# Reading a Helical Epitope: An Antibody Fv against a DUF2513 Domain Protein

## The target and its site

The target was a DUF2513 domain-containing protein from *Veillonella*; the sequence used may be one domain of it.

Target sequence: MKIDYSLCRDILLTVQNSPLPSVNNNDSINFPDINRIIIDYHIHILVYNGLLSGKNASSKSRDYLYLDLALTHDGQQFVDLLSSDTIWNKVKDYAIQKAIPLTFDTLIHIAQSLL

The binder was an antibody Fv, a heavy chain (HC) paired with a light chain (LC). Its residues are numbered sequentially along each chain.

Starting binder: VH: EVKLEESGGGLVQPGGSMKLSCAASGFTGKIRVMDWVRQSPEKGLEWVAEIFSIDDSQAIHYAESVKGRFTVSRDDSKSSVYLQMNSLRAEDTGIYYCSGPKYEYWGQGTLVTVSA VL: QVVLTQSPGIMSASPGEKVTITCSASSSISFIYWFQQKPGTSPKLWIYSTNNLNSGVPARFRGSGSGTSYSLTISRMEAEDAATYYCQQLSSLPYTFGGGTKLEIK

Predicted structure:
């Protein structure tokens, strides 16, 4: 499954906008017209890459379930750099124009170079 | 047909100035990124500078070896990008290329010789 | 600044031989680009994002690597593959090229 970095950003923003330090679990994070398994996978990608923290509660009945999801320091820095749609679109366009692959690292580095 | 053409190279003394042009034609829409890359027998290929433009904003970056001496600019009415080179040194001698989006498009290069 | 070191600087290969050109980075990078250049012509983007062949590049070419170690491989050398190959990193500014590898046909 191809990583959707726009979905990753939207997940991080949802967690940042929580009035509490963490969200209970994956089910607290919802997007219209996006399948649950896709959201769960991207939450897993964010935890694995150190942008979210959470307690792994995955099982045979539910892949990629995490409890107490919160932004890490790196996750907070990512959102601080890339929460603006204007900056997000500039960063993506630059990557296209330079044929740079999108990753969490390249997104951060491009954002820093364009600011 | 997409084309980039550099011009303005030649012989110049150390400490002198020169302005290179990169004219673009045949592109559909505005070119938003352009790079200057130079080549010499001693150093091979060397990235020099880039200009990235989207909407009303620009980002311009330079190699450390040319920062403060070279300035990139653009003129959209002429579909052109420029490299103003000041305080030229012998080590700036080389063929200067402009390269377009995704490095898919390269001009033929223009020779700059910095010699006393 | 990331320094790219290419090895070998010059090499020869007979038709049909396997060729491997290496590019080593002074610090970890995420991806590499490869350019081919023949005498009297401009560089051509050959391989982008480590392992993607650019349009028109023969399938005998392969790119690989990660971290600080990257390579360009030709499974079976052809006379038309004789050229100079450069690697480039775009992981951090300033962008840097390797010193080049001149590949000659025997």
């Amino acid at each position: 499954m191809k990583i959707d970095y726009s979905l990753c950003r939207d997940i991080l923003l949802t967690v940042q906008n929580s009035p509490l330090p963490s969200v209970n679990n994956n089910d607290s994070i919802n997007f219209p017209d996006i399948n649950r398994i896709i959201i769960d996978y991207h939450i897993h990608i964010l935890v694995y890459n150190g942008l979210l923290s959470g307690k792994n509660a995955s099982s045979k009945s539910r892949d990629y379930l995490y409890l107490d999801l919160a932004l890490t320091h790196d996750g907070q820095q990512f959102v601080d750099l890339l929460s603006s749609d204007t900056i997000w679109n500039k960063v993506k366009d630059y990557a296209i124009q330079k044929a740079i692959p999108l990753t969490f690292d390249t997104l951060i580095h491009i954002a820093q170079s364009l600011l | 047909e997409v084309k980039l053409e550099e011009s303005g190279g030649g012989l110049v003394q150390p400490g002198g100035s020169m302005k290179l042009s990169c004219a673009a034609s045949g592109f559909t829409g505005k070119i938003r990124v352009m790079d200057w890359v130079r080549q010499s027998p001693e150093k091979g290929l060397e990235w020099v500078a880039e200009i990235f433009s989207i909407d009303d904003s620009q980002a311009i970056h330079y190699a450390e070896s040319v920062k403060g001496r070279f300035t990139v600019s653009r003129d959209d009415s002429k579909s052109s990008v420029y490299l103003q080179m000041n305080s030229l040194r012998a080590e700036d001698t080389g063929i200067y290329y402009c390269s377009g989006p995704k490095y898919e498009y390269w001009g033929q290069g223009t020779l700059v010789t910095v010699s006393a | 600044q990331v320094v790219l070191t290419q090895s070998p600087g010059i090499m020869s290969a007979s038709p049909g031989e396997k060729v491997t050109i290496t590019c080593s980075a002074s610090s970890s990078i995420s991806f590499i680009y490869w350019f081919q250049q023949k005498p009297g012509t401009s560089p051509k983007l050959w391989i982008y994002s480590t392992n993607n062949l650019n349009s028109g590049v023969p399938a005998r070419f392969r790119g690989s690597g990660s971290g600080t170690s990257y390579s360009l491989t030709i499974s079976r050398m052809e006379a038309e593959d004789a050229a100079t190959y450069y690697c480039q990193q775009l992981s951090s500014l300033p962008y840097t090229f390797g010193g080049g590898t001149k590949l000659e046909i025997k």

The site was mostly helical. One stretch ran from target N89 to K98 and displayed K90, D93, Y94 and Q97. A short loop followed, A99 to P101, and then more helical residues, among them D105, T106, H109, S113 and L114. Charge was mixed along this surface: K90 and K98 were positive, D93 and D105 negative.

The heavy chain covered the first stretch. HC R32 and HC D35 formed salt bridges with target D93 and K98, HC E50 engaged Y94 and K98, and HC F52 lay against D93, Y94 and L114. The light chain covered the loop and the residues after it, chiefly through LC F31 and LC Y33.

Both the structures and the binding outcomes described here were computed, not measured. Each variant was compared with the parent, meaning the best design so far.

## The centre of CDR-H3 and CDR-H1

The first variant carried one edit, HC K102Q, in CDR-H3. It was flagged for a possible affinity loss, predicted to be plain in size, and the parent was kept. In the parent, K102 lay against target I96 and A99 and paired backbone to backbone with Q97. In the variant the binder settled into a different pose, where Q102 touched Y94 and hydrogen-bonded to Q97. Glutamine is shorter than lysine and uncharged, so it probably could not replace the contacts K102 had made.

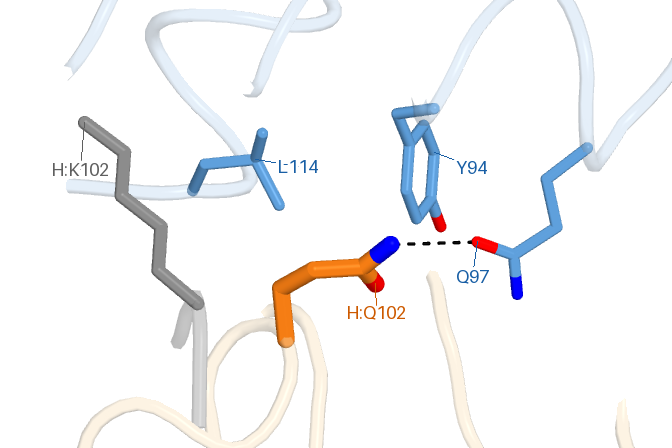
Close-up of HC K102Q with target Y94, Q97 and L114, the old binder laid onto the new pose; the old side chain is gray, the new one orange and the target's residues blue. In every panel, a dashed line is a polar contact in that particular model; a bond that most other predictions lack is treated as absent in the text.

The next variant carried HC R32Y, in CDR-H1. Its interface with the target was predicted to bind far worse, and the parent stayed. R32 had formed a salt bridge with target D93. Y32 instead lay against Q97 and hydrogen-bonded to it through its own backbone. Elsewhere, HC F52 lost its contact with D93 and LC Y33 its contact with A99. The likeliest reason is charge: tyrosine is neutral and cannot pair with D93 as arginine did.

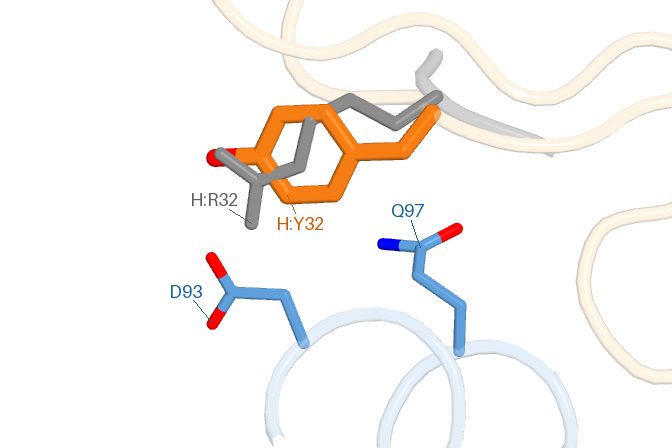
Close-up of HC R32Y with target D93 and Q97.

## CDR-H3 and the light-chain loops

Three edits came together in the following variant: HC K102N in CDR-H3, LC F31I in CDR-L1 and LC L90Y in CDR-L3. The combination was expected to weaken binding greatly, so it was not carried forward. No reliable bound arrangement was predicted, and the new contacts are therefore unknown. At stake were K102's contacts with target I96, Q97 and A99, and F31's packing against I100, P101 and T106; L90 had made only slight contact with K98 and I100. Asparagine is much shorter than lysine, and isoleucine lacks phenylalanine's aromatic ring, but the result cannot be divided among the three edits.

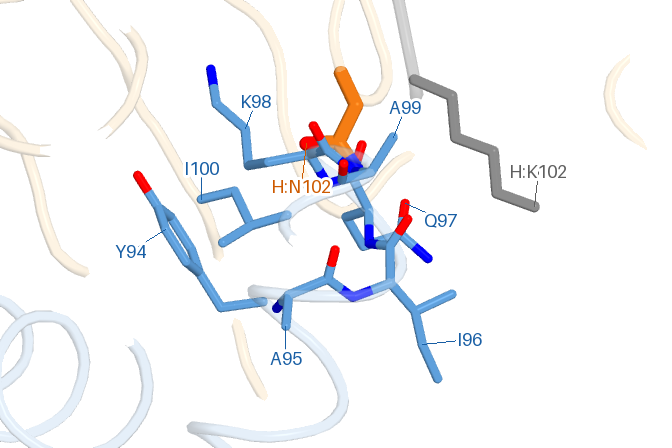
Close-up of HC K102N with target Y94 through I100, the variant laid onto the earlier design's pose.

Another light-chain variant combined LC F31I and LC Y33W, both in CDR-L1, with LC S49R in CDR-L2. Binding was predicted to be far weaker than the parent's, and the parent remained in place. Again the model gave no dependable pose. The parent's Y33 side chain had hydrogen-bonded to the backbone of target K98, A99 and I100, while S49 touched P101. Tryptophan lacks tyrosine's hydroxyl and arginine is far bulkier than serine, so either edit may have disturbed the fit around the loop, as may the loss of F31's ring. Which mattered most is unresolved.

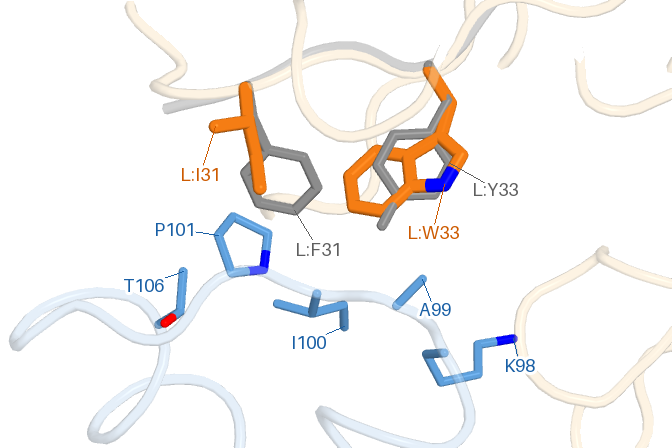
Close-up of LC Y33W and LC F31I with target K98, A99, I100, P101 and T106, the variant laid onto the earlier design's pose.

## CDR-H2 along the helix

In CDR-H2, HC F52D was tried alone. The flag was for a possible affinity loss, predicted to be large, and the edit was dropped. F52 had packed against target D93, Y94 and L114; for D52 no trustworthy pose emerged. Aspartate is small and negatively charged, so it probably could not fill the space of an aromatic ring and was poorly suited to a place beside D93.

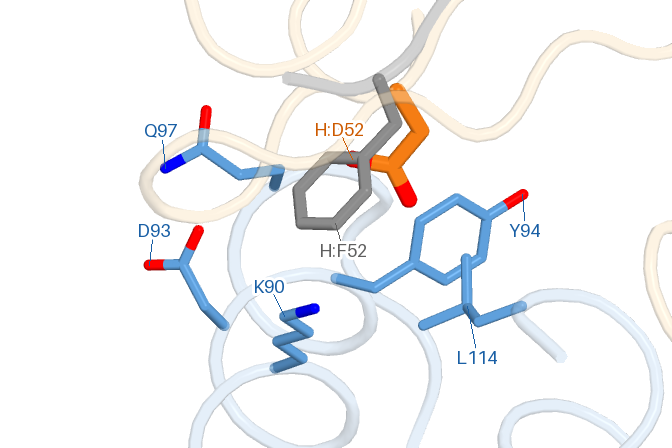
Close-up of HC F52D with target K90, D93, Y94, Q97 and L114, the variant laid onto the earlier design's pose.

Two positions along the same loop, HC I54H was the next edit. The variant's interface with the target was predicted to bind better, and it became the new parent. I54 had lain against target K90 and D93. H54 kept both contacts and added a hydrogen bond to D93, while HC F52 gained contact with K90. Histidine is polar where isoleucine is not, which probably suited this charged stretch better.

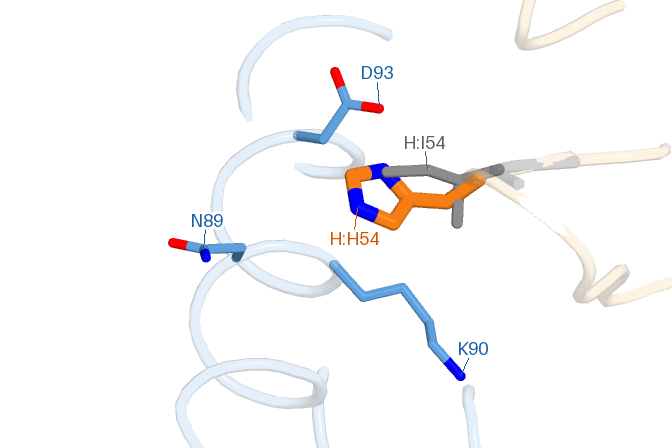
Close-up of HC I54H with target N89, K90 and D93.

## CDR-H2 with CDR-H3, CDR-L3 and CDR-H1

Built on the H54 parent, the next variant joined HC S57D in CDR-H2, HC K102Q in CDR-H3 and LC S92I in CDR-L3. It was expected to weaken binding severely, and the parent did not change. S57 had hydrogen-bonded to target K90, K102 had its contacts with I96, Q97 and A99, and S92 had no steady contact. The variant's pose was too uncertain to read. K102Q had already been unfavorable alone, so it may have contributed, but this combination does not isolate it.

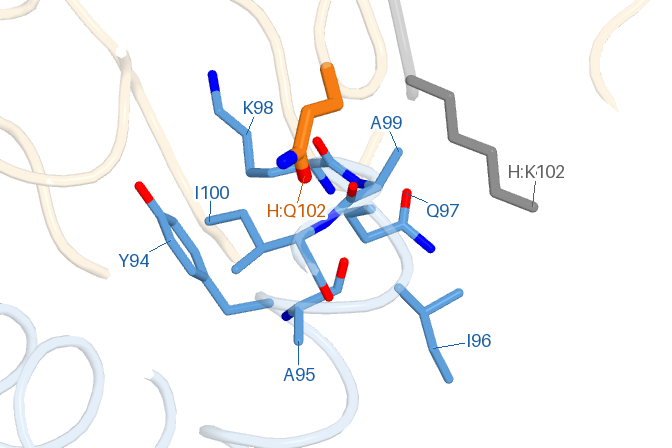
Close-up of HC K102Q, from the variant that also carried HC S57D and LC S92I, with target Y94 through I100, laid onto the earlier design's pose.

Next came HC V33Q in CDR-H1 with HC E50L and HC F52V in CDR-H2. Binding was predicted to be far weaker than the parent's, and the edits were set aside. V33 had packed on target Q97. E50 had touched and hydrogen-bonded to Y94 and formed a salt bridge with K98, and F52 had covered K90, D93, Y94 and L114. No firm pose was predicted for the replacements. Leucine cannot form a salt bridge and valine is smaller than phenylalanine, so charge and bulk were probably both missed, in shares that remain unknown.

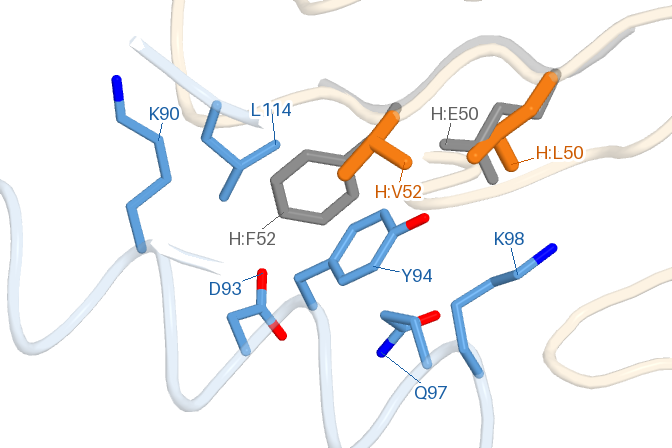
Close-up of HC F52V and HC E50L with target K90, D93, Y94, Q97, K98 and L114, the variant laid onto the earlier design's pose.

HC K102Q was then tested alone on the H54 parent. The flag was again for a possible affinity loss, this time predicted to be large, and the parent held. The contacts changed as they had on the starting design: those with target I96 and A99 gave way to contact with Y94 and a hydrogen bond to Q97, in a shifted pose. Losing lysine's length and charge remains a plausible reason, but the contacts do not explain why the penalty was greater here.

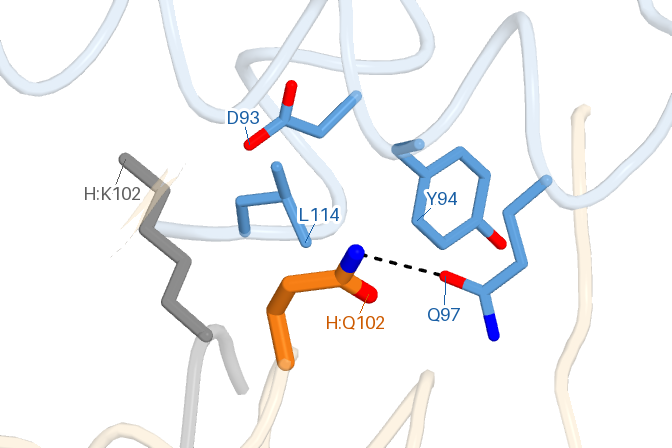
Close-up of HC K102Q on the H54 parent with target D93, Y94, Q97 and L114, the old binder laid onto the new pose.

## CDR-H2 and CDR-L3 at the far helix

This variant combined HC S57D in CDR-H2 with LC S91L and LC L93F in CDR-L3. Its interface with the target was predicted to bind better, and all three edits passed into the new parent. D57 replaced a hydrogen bond to target K90 with a salt bridge. L91 packed on T106 and H109, where S91 had made only slight contact with H109, and F93 packed on S113, which L93 had scarcely reached. HC E50 also gained packing on K98 and LC S30 a hydrogen bond to D105, while HC K102 lost contact with I96. Opposite charge at K90 and larger nonpolar side chains in CDR-L3 probably helped, though no variant separated them.

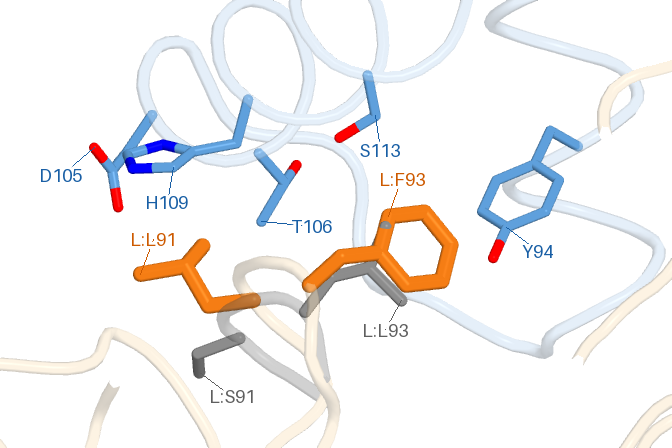
Close-up of LC S91L and LC L93F with target Y94, D105, T106, H109 and S113.

## Around K98 and the loop

Three edits met in the next variant: HC Y103R in CDR-H3, LC Y33R in CDR-L1 and LC S92G in CDR-L3. It was expected to weaken binding by a wide margin, and the parent was retained. Y103 had hydrogen-bonded to target K98. The Y33 side chain had hydrogen-bonded to the backbone of K98 and A99 and packed on A99, while S92 had only grazed H109. The replacements had no settled pose. Both arginines brought positive charge towards K98, so repulsion is a reasonable suspicion, but the edits were not tested apart.

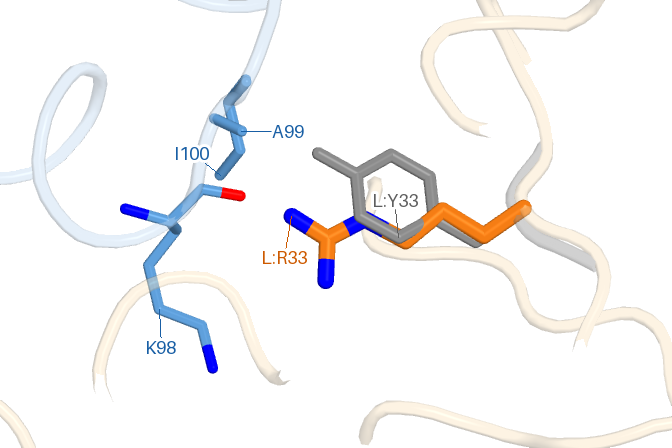
Close-up of LC Y33R with target K98, A99 and I100, the variant laid onto the earlier design's pose.

HC V33T, in CDR-H1, was a single edit. Binding was predicted to be weaker than the parent's, by a plain margin, and the parent stood. V33 had packed on target Q97 and K98; T33 kept Q97 and hydrogen-bonded to K98. HC F52 gained contact with Q97 and HC K102 with I96. Against that, HC E50 lost packing on K98, HC Y103 its hydrogen bond to K98, and LC S49 its hydrogen bond to the backbone of A99. Threonine is more polar than valine, and its new bond probably did not make up for the losses around it.

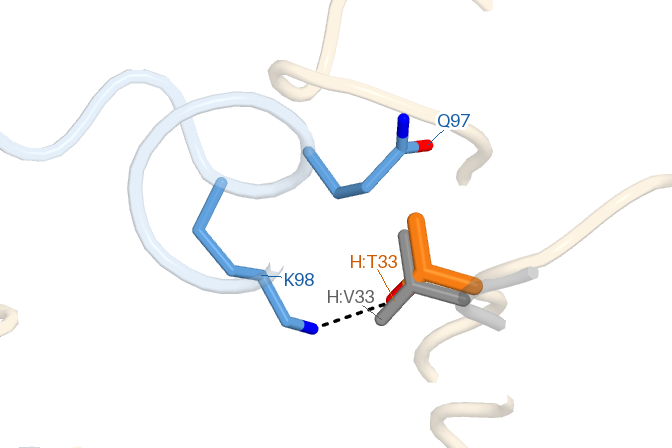
Close-up of HC V33T with target Q97 and K98.

The same position changed again in a variant with HC V33K, LC S30N and LC F31Y, the last two in CDR-L1. The flag was for a possible affinity loss, predicted to be large, and none of the edits was kept. V33 had packed on target Q97 and K98, S30 had hydrogen-bonded to D105, and F31 had packed on I100, P101 and T106. No reliable pose replaced these contacts. Lysine at position 33 would place positive charge near K98, a likely problem, but the light-chain edits may also have contributed.

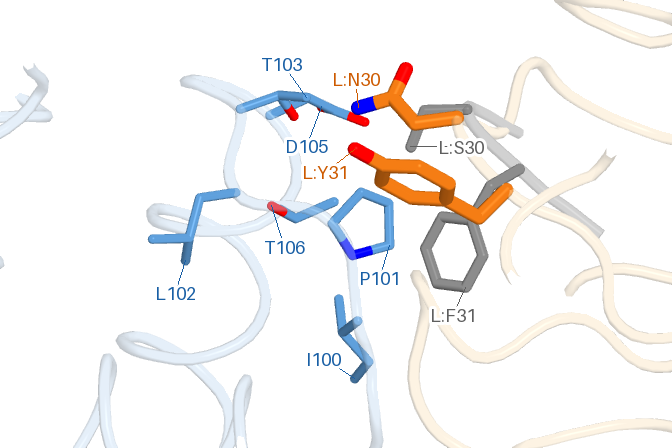
Close-up of LC F31Y and LC S30N with target I100, P101, L102, T103, D105 and T106, the variant laid onto the earlier design's pose.

LC I29V, also in CDR-L1, came next. Its interface with the target was predicted to bind about as well as the parent's, and the parent was left unchanged. Neither I29 nor V29 had a steady contact with the target. The two side chains are both nonpolar and similar in size, which fits the absence of a clear effect.

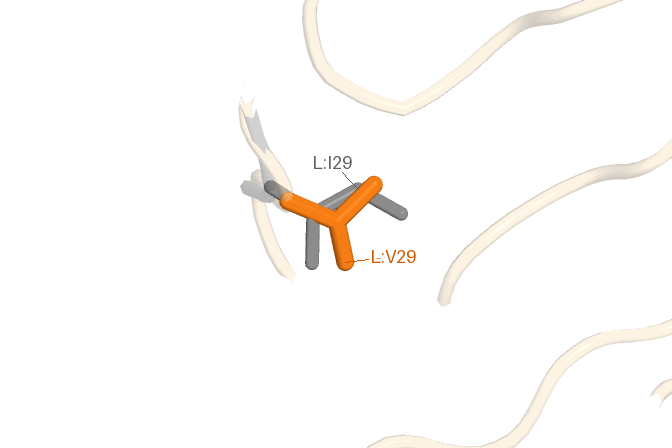
Close-up of LC I29V, with no target residue close enough to be drawn.

HC Y103W returned to CDR-H3. It was expected to leave binding about as it was, and the parent was not replaced. Y103 had hydrogen-bonded to target K98, whereas W103 packed on it. Both side chains are large and aromatic, so the packing probably offset the lost hydrogen bond.

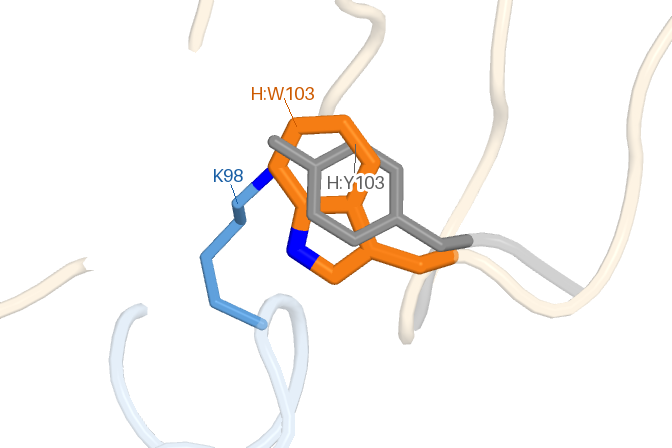
Close-up of HC Y103W with target K98.

## The best design

The best design overall was the parent that combined HC I54H and HC S57D with LC S91L and LC L93F. It was predicted to bind far better than the starting binder.

Best binder: VH: EVKLEESGGGLVQPGGSMKLSCAASGFTGKIRVMDWVRQSPEKGLEWVAEIFSHDDDQAIHYAESVKGRFTVSRDDSKSSVYLQMNSLRAEDTGIYYCSGPKYEYWGQGTLVTVSA VL: QVVLTQSPGIMSASPGEKVTITCSASSSISFIYWFQQKPGTSPKLWIYSTNNLNSGVPARFRGSGSGTSYSLTISRMEAEDAATYYCQQLLSFPYTFGGGTKLEIK

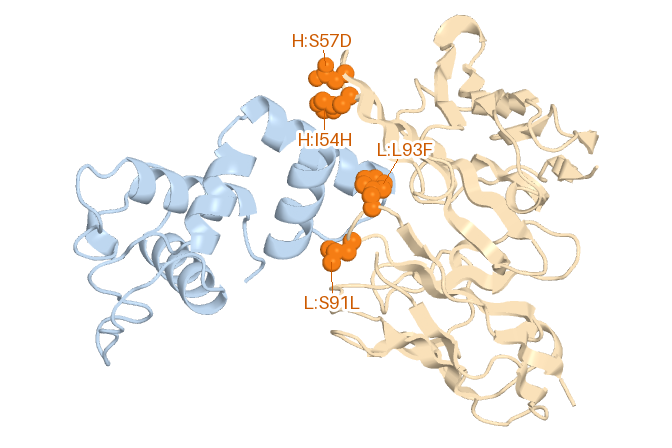
The whole complex, target pale blue and binder pale orange, with the side chains that differ from the start as orange spheres.

## What this target wants from a binder

The predictions favor a heavy chain that matches the helix charge for charge. Target D93 favored a positive partner at HC 32, where arginine outperformed tyrosine, and a polar one at HC 54, where histidine outperformed isoleucine. Target K90 and K98 appeared to suit negative partners at HC 57 and HC 50, though both positions were tested only alongside other edits.

HC 52 called for a large aromatic: aspartate alone was strongly unfavorable, and valine failed in company. HC 33 favored compact, nonpolar valine over threonine; glutamine and lysine there appeared only in failed combinations. HC 102 favored lysine over glutamine on both parents tested. HC 103 accepted either tyrosine or tryptophan.

On the light chain, phenylalanine at 31 and tyrosine at 33 appeared to hold the loop from K98 to P101, and every combination that replaced either was predicted to be much weaker. Larger nonpolar side chains at LC 91 and 93 seemed to suit T106, H109 and S113, with credit shared with HC S57D. LC 29, away from the target, mattered little when isoleucine became valine.

The predictions advise against placing negative charge beside D93, adding positive charge near K98 without a partner for it, or trimming the aromatic side chains that cover the helix and loop.